Q: The target is a phosphopantetheine-binding protein from Armatimonas sp.: MIERTIQEIIVERLELPVSPEEIGVDAPLFWDASQGGLGLDSLSSLELLAGLSERFGLPMEDVETQDFRSIQTLADYLRRHGIED

The starting nanobody, numbered sequentially like the target, is: QVQLQESGGGLVQAGSSLRLACAATGSTDSISAMGWYRQAPGKQRGMVAIIDNDGDSRYADSVKGRFTISRDNAKNTVYLQMNSLKPEDTATYYCHAFILNVTEDDFEIPIYWGQGTQVTVSS

The predicted pose of the binder on its target:
């Protein structure tokens, strides 16, 4: 599933100390843990984009704010661009 | 709105150096990270180097030790010093700017790309 692949990339690229399944697909990417989020900053966000682009073979040039809310919205972006589960 | 202008590309022999510059203009106050990506014909666009406002940087493994990213915050310009160039470094190099605006109740992440500058390294 695309969401699982995104969870794996997040753990791998950002070197998070959790397993992929511990990351909620609705968790906000940019809010910190006290707000239920993953706490991404600018550098980790660019690392995530690079990882997604490499894994799915997409340039991801047109990612917009609404695509970066959560793992679910990133998965929706990928599906709109032809990526299948 | 942010505009990115790359410069410094060209044709060079293997072993040479080049320095790319990317100047950001417009609403640049919120730029929080910038970087360089590259794409060779028939290959995926890949990260080369990224740098944030604090000067923390990351590099692709293929360029570590040869390329250095730096940032002039006063000019909103990033540079990519490329030493010991190889034919494998031949690509279009794109500047990238990332803006992260997080407020208590919302966020905004405009992403900007330059038009690219060609680097060709002949053997």
């Amino acid at each position: 599933m695309i969401e699982r692949t995104i969870q794996e990339i997040i753990v791998e690229r950002l070197e998070l100390p959790v397993s992929p399944e511990e990351i909620g697909v609705d968790a906000p990417l940019f809010w910190d843990a006290s707000q239920g989020g993953l706490g991404l900053d600018s550098l980790s966000s660019l690392e995530l984009l690079a990882g997604l682009s490499e894994r799915f073979g997409l340039p991801m040039e047109d990612v917009e704010t609404q695509d970066f809310r959560s793992i679910q919205t990133l998965a929706d972006y990928l599906r709109r661009h032809g990526i299948e589960d | 709105q942010v505009q990115l202008q790359e410069s410094g590309g060209g044709l060079v022999q293997a072993g040479s150096s080049l320095r790319l510059a990317c100047a950001a203009t417009g609403s640049t106050d919120s730029i929080s990270a910038m970087g360089w990506y590259r794409q060779a014909p028939g290959k995926q666009r890949g990260m080369v180097a990224i740098i944030d406002n604090d000067g923390d940087s990351r590099y692709a493994d293929s360029v570590k030790g040869r390329f250095t990213i730096s940032r002039d915050n006063a000019k909103n310009t990033v540079y990519l010093q490329m030493n010991s160039l190889k034919p494998e470094d031949t690509a279009t190099y794109y500047c990238h700017a990332f803006i992260l605006n997080v407020t208590e109740d919302d966020f905004e992440i405009p992403i900007y790309w330059g038009q690219g500058t060609q680097v060709t390294v002949s053997s």

A: All structures and binding changes here are computed predictions, not measurements.

Q: What happens to binding if we go with E104D in the binder?

A: Nothing really; predicted binding is roughly unchanged. E104 in CDR3 only grazes the target's W31, and the shorter aspartate keeps the charge but has no steady contact. There seems to be little to lose here, and the starting design remains the current lead.

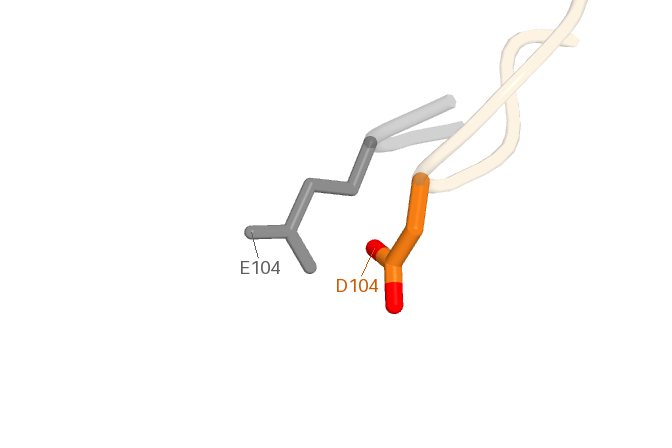
E104D is shown with the old side chain gray and the new one orange; target residues, blue in these close-ups, are too distant to appear. In every panel, a dashed line is a polar contact in that particular model; the discussion ignores those that don't recur across predictions.

Q: Should E104P be considered a gain-of-binding variant?

A: No, it is predicted to be neutral. Proline brushes the target's W31 much as glutamate does. It removes the charge and restricts the backbone, so neither charge nor flexibility appears important at this position.

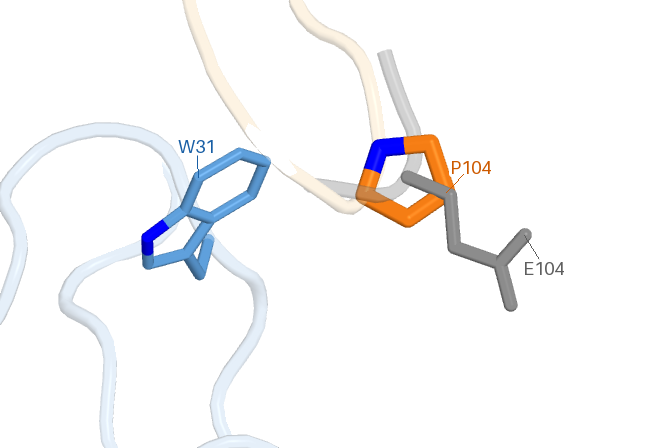
E104P is shown with the target's W31.

Q: Consider F98P. Does it raise, lower, or preserve binding to the target?

A: It lowers predicted binding sharply. F98 in CDR3 rests against S42, S45 and L46 on a target helix, and with proline the binder has no reliable modelled placement. Losing the broad aromatic face could explain this, as could proline distorting the base of the loop.

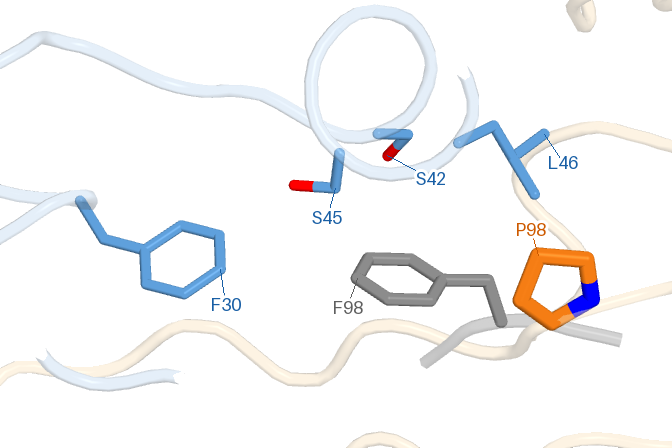
F98P is shown with the target's F30, S42, S45 and L46.

Q: What happens to binding if we go with S32L?

A: Predicted binding gets much weaker. S32 in CDR1 hydrogen-bonds to the target's S42, whereas the leucine variant yields no trustworthy docked structure. Leucine has no hydroxyl and probably needs more room than this spot offers.

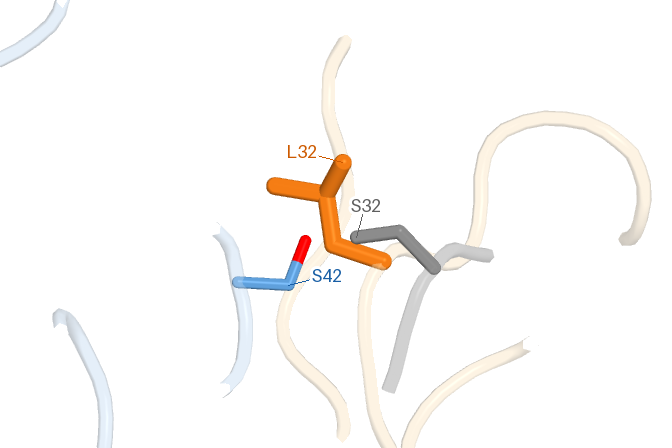
S32L, laid onto the earlier design's pose, is shown with the target's S42.

Q: Should I111Q be considered a gain-of-binding variant?

A: Yes, the predicted gain is large, and this design becomes the current lead. I111 in CDR3 only skims the target's V63, while glutamine lightly touches M60, E61 and V63. An amide plausibly suits this loop's polar backbone better than a hydrocarbon does.

The binder's framework Q44 also gains a hydrogen bond to the target's S53. However, binder R58 comes off target L43, and binder I109 loses its backbone hydrogen bond to target T65, so the contacts only partly explain a gain this size.

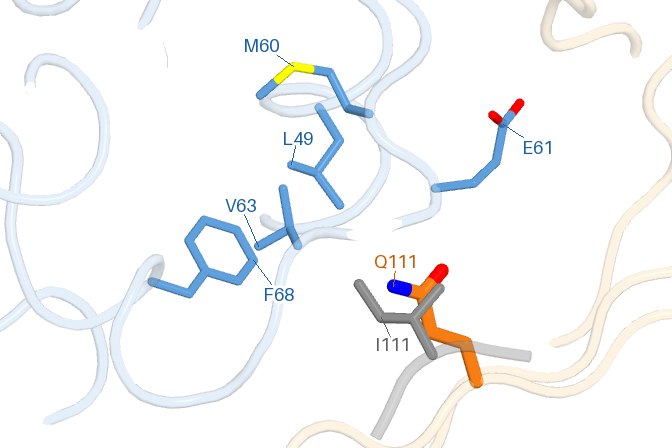
I111Q is shown with the target's L49, M60, E61, V63 and F68.

Q: Consider P110A on top of that. Does it raise, lower, or preserve binding?

A: It raises predicted binding, and the current lead now carries both I111Q and P110A. Neither proline nor alanine makes steady target contact at this CDR3 position, but other binder residues respond. I109 recovers its backbone hydrogen bond to the target's T65, V102 settles against F30, and S32 forms its hydrogen bond to S42 again. Removing proline's ring may let the loop seat itself better.

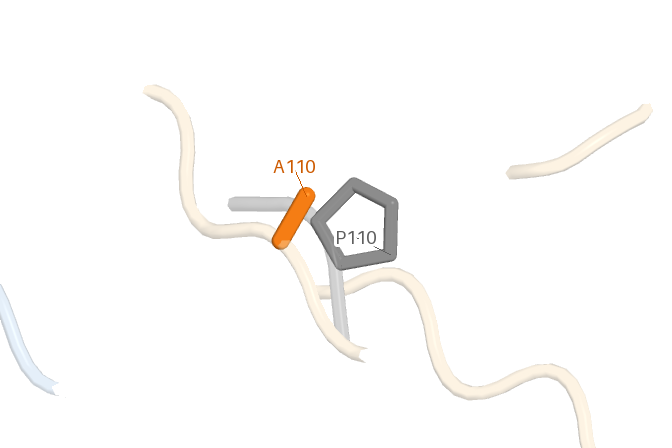
P110A is shown, with no target residue near enough to draw.

Q: What happens to binding if we go with L100Y?

A: It is predicted to get weaker, so L100 stays. This CDR3 leucine lies against the target's F30 and D41. Tyrosine keeps only F30, and the binder's V102 loses its own contact with that ring. The longer, rigid side chain probably disturbs the fit around F30.

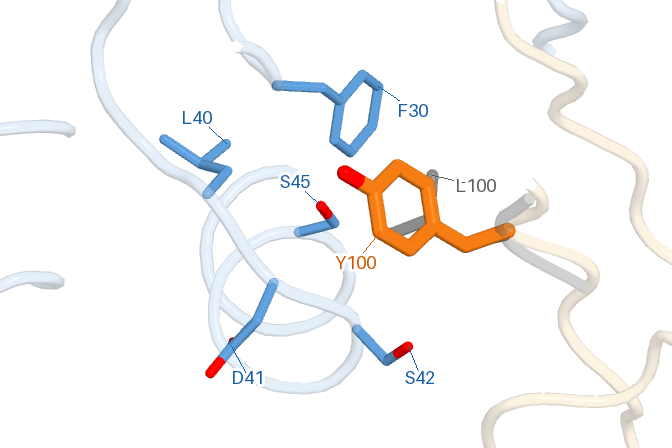
L100Y is shown with the target's F30, L40, D41, S42 and S45.

Q: Should D105E be considered a gain-of-binding variant?

A: No, modelled binding is about the same. Both acids make only glancing contact with the target's W31 from CDR3, and the extra methylene finds no new partner.

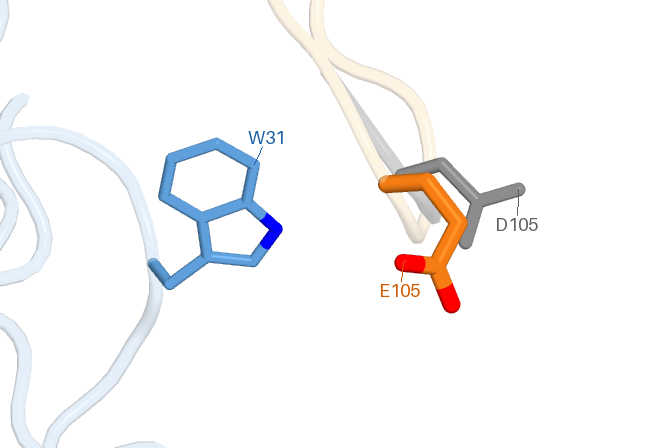
D105E is shown with the target's W31.

Q: Consider D52N. Does it raise, lower, or preserve binding?

A: It preserves predicted binding. Asparagine sits against the target's L43 as the CDR2 aspartate does, suggesting that shape matters more than charge here. The binder's S32 loses its hydrogen bond to the target's S42 at no clear cost, so that bond alone may contribute little.

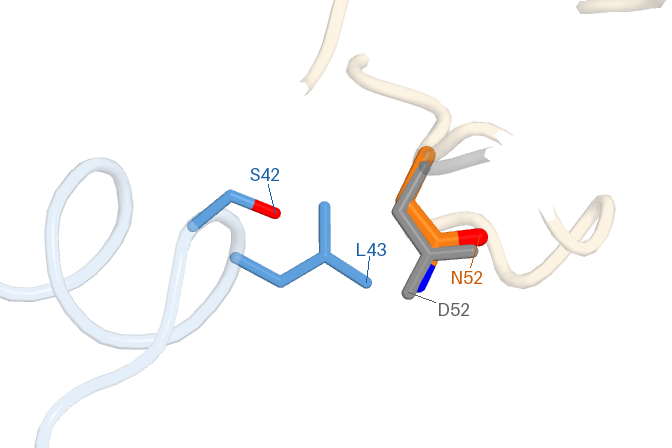
D52N is shown with the target's S42 and L43.

Q: What happens to binding if we go with D52L?

A: Predicted binding weakens. Leucine might seem a natural partner for the target's L43, yet it hardly reaches it. Nearby binder contacts go too: M47 with the target's A50, I50 with L43, and R58 with E47. Since aspartate and asparagine both serve, a compact polar group may help hold CDR2 against this helix.

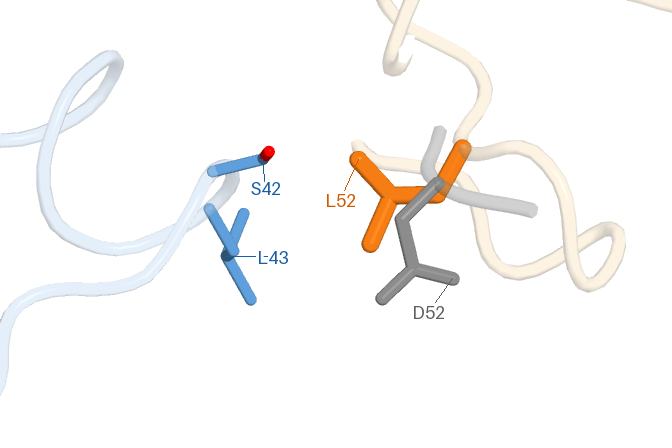
D52L is shown with the target's S42 and L43.

Q: Should F107Q be considered a gain-of-binding variant?

A: No, binding is predicted to be neutral. F107 in CDR3 nestles among the target's F30, W31, T65, F68 and R69, while glutamine retains only F30 and W31. The contacts don't explain why that loss costs so little, and a well-surrounded residue need not be essential.

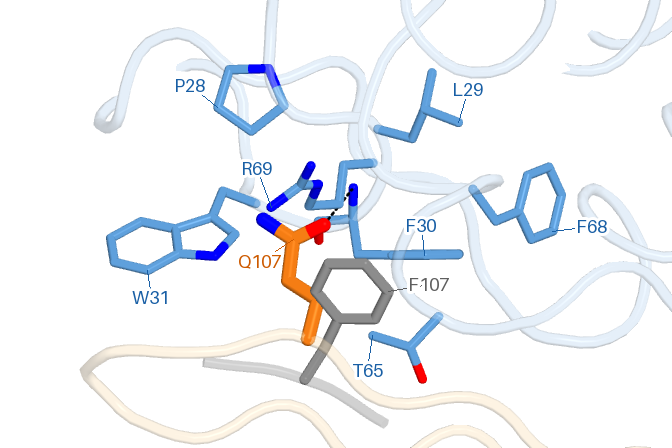
F107Q is shown with target residues including F30, W31, T65, F68 and R69.

Q: Consider I51T. Does it raise, lower, or preserve binding?

A: It preserves it in the prediction. Isoleucine and threonine both only brush the target's L43 from CDR2, so a smaller, more polar side chain apparently changes little at the interface.

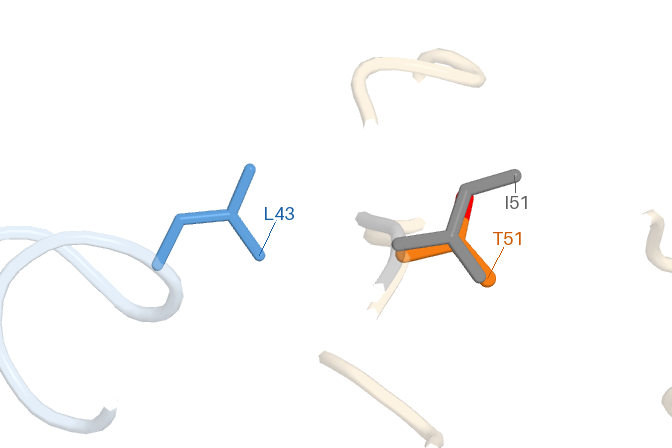
I51T is shown with the target's L43.

Q: What happens to binding if we go with I50V?

A: It is expected to stay roughly unchanged. I50 in CDR2 leans on the target's L43 and L46, and valine still reaches both. A slightly smaller branched hydrocarbon seems sufficient for this hydrophobic patch.

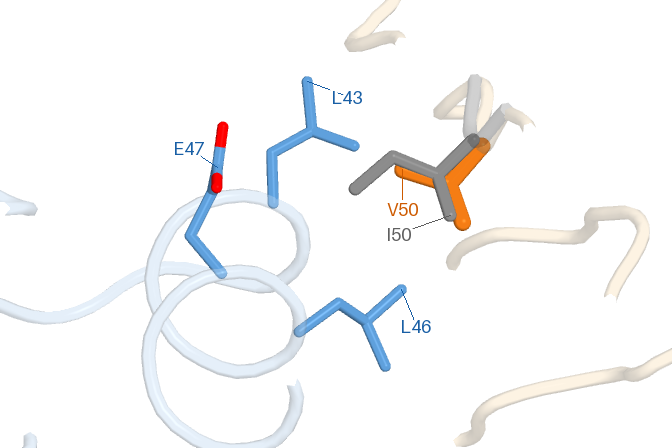
I50V is shown with the target's L43, L46 and E47.

Q: Should I109F be considered a gain-of-binding variant?

A: No, it is predicted to lose binding, so I109 stays. This CDR3 isoleucine fits against the target's F30, V63, E64 and F68. Phenylalanine keeps the backbone hydrogen bond to T65 and now also rests on that residue, but gives up F30. A flat ring may fit this space less well than a branched chain.

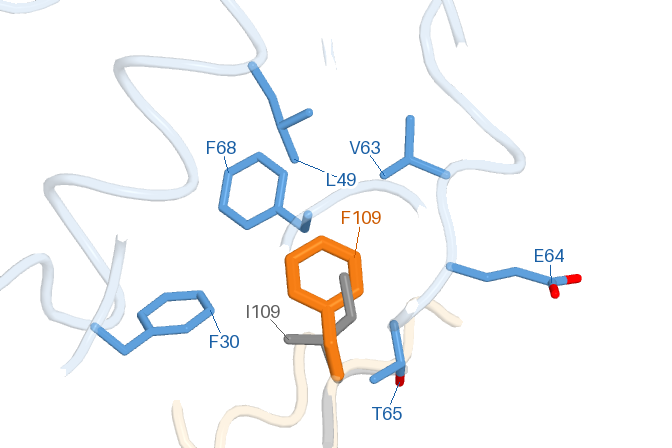
I109F is shown with the target's F30, L49, V63, E64, T65 and F68.

Q: Consider S32Y. Does it raise, lower, or preserve binding?

A: It lowers predicted binding greatly. Despite its hydroxyl, tyrosine replaces the hydrogen bond to the target's S42 with only a faint touch. Binder I109 gains contact with target T65, but binder M47, L100 and V102 come away from target A50, D41 and F30, respectively. Together with S32L, this suggests that bulk at position 32 unseats the wider interface.

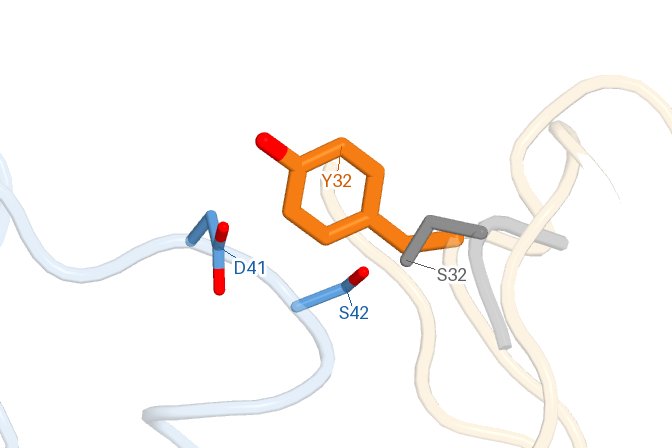
S32Y is shown with the target's D41 and S42.

Q: What happens to binding if we go with R58V?

A: Very little, by the prediction. R58 in CDR2 forms a salt bridge with the target's E47, and valine keeps contact without the charge pairing. The bridge may add little because water competes for both charged groups.

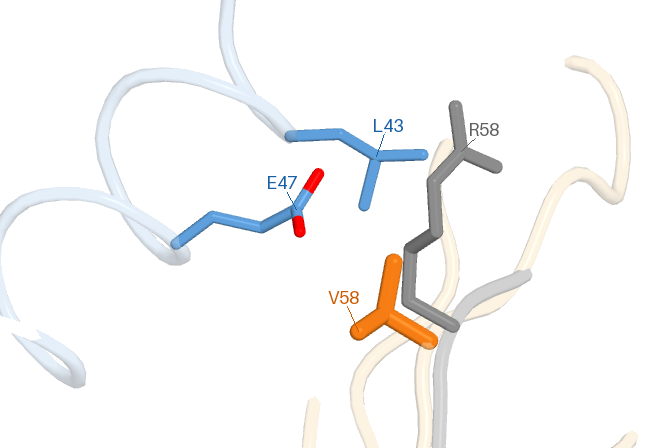
R58V is shown with the target's L43 and E47.

Q: Should S57P be considered a gain-of-binding variant?

A: No, predicted binding is neutral. S57 in CDR2 just grazes the target's L43, and proline makes no lasting contact. The position appears peripheral, so the current lead is unchanged.

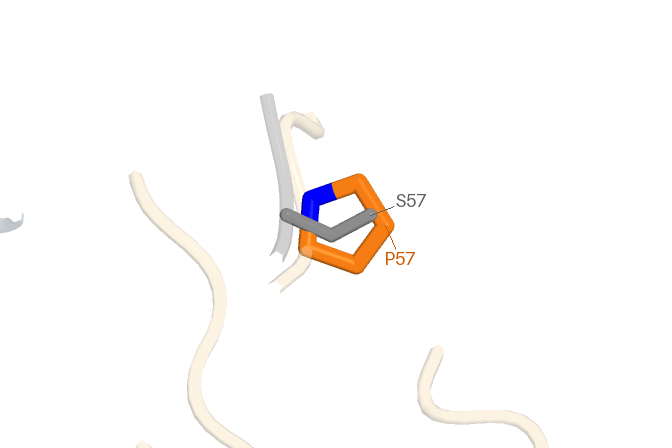
S57P is shown, with no target residue close enough to include.

Q: Which design comes out best overall?

A: The one carrying I111Q and P110A, which has a confidently modelled interface and far better predicted binding than the start: QVQLQESGGGLVQAGSSLRLACAATGSTDSISAMGWYRQAPGKQRGMVAIIDNDGDSRYADSVKGRFTISRDNAKNTVYLQMNSLKPEDTATYYCHAFILNVTEDDFEIAQYWGQGTQVTVSS

In this complex, the binder's Q111 hydrogen-bonds to the backbone of the target's M60, E61 and V63, which supports the idea that an amide suits that loop.

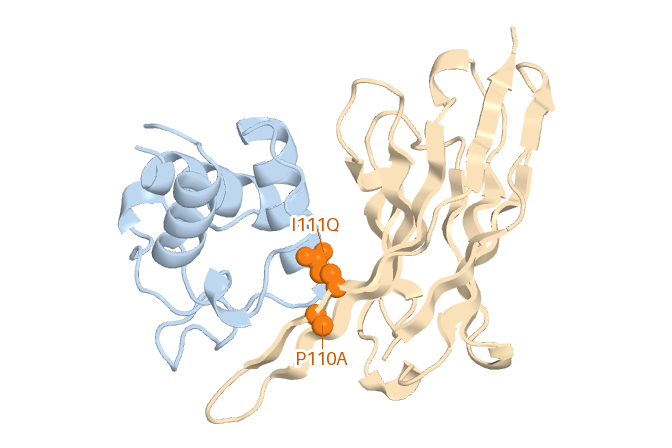
The whole final complex is shown with the target pale blue, the binder pale orange, and the side chains changed from the start as orange spheres.

Q: What does this target want from a binder?

A: Along the target's helix from S42 to A50, the predictions favor binder F98 against S42, S45 and L46, a small serine at 32, and a compact polar residue at 52. Isoleucine or valine at 50 covers the target's L43 and L46. Around the target's F30, they favor aliphatic L100 and I109 over larger aromatics.

The target's loop from M60 to V63 appears to want polar partners, with glutamine at binder position 111 and alanine rather than proline beside it at 110. The binder's framework Q44, R45 and W113 also meet the target around S53 to E61, though their importance is untested.

The substitutions to avoid are bulky residues at 32, proline at 98, leucine at 52, tyrosine at 100 and phenylalanine at 109. Binder positions 51, 57, 58, 104, 105 and 107 tolerate the replacements tried, with no clear predicted gain.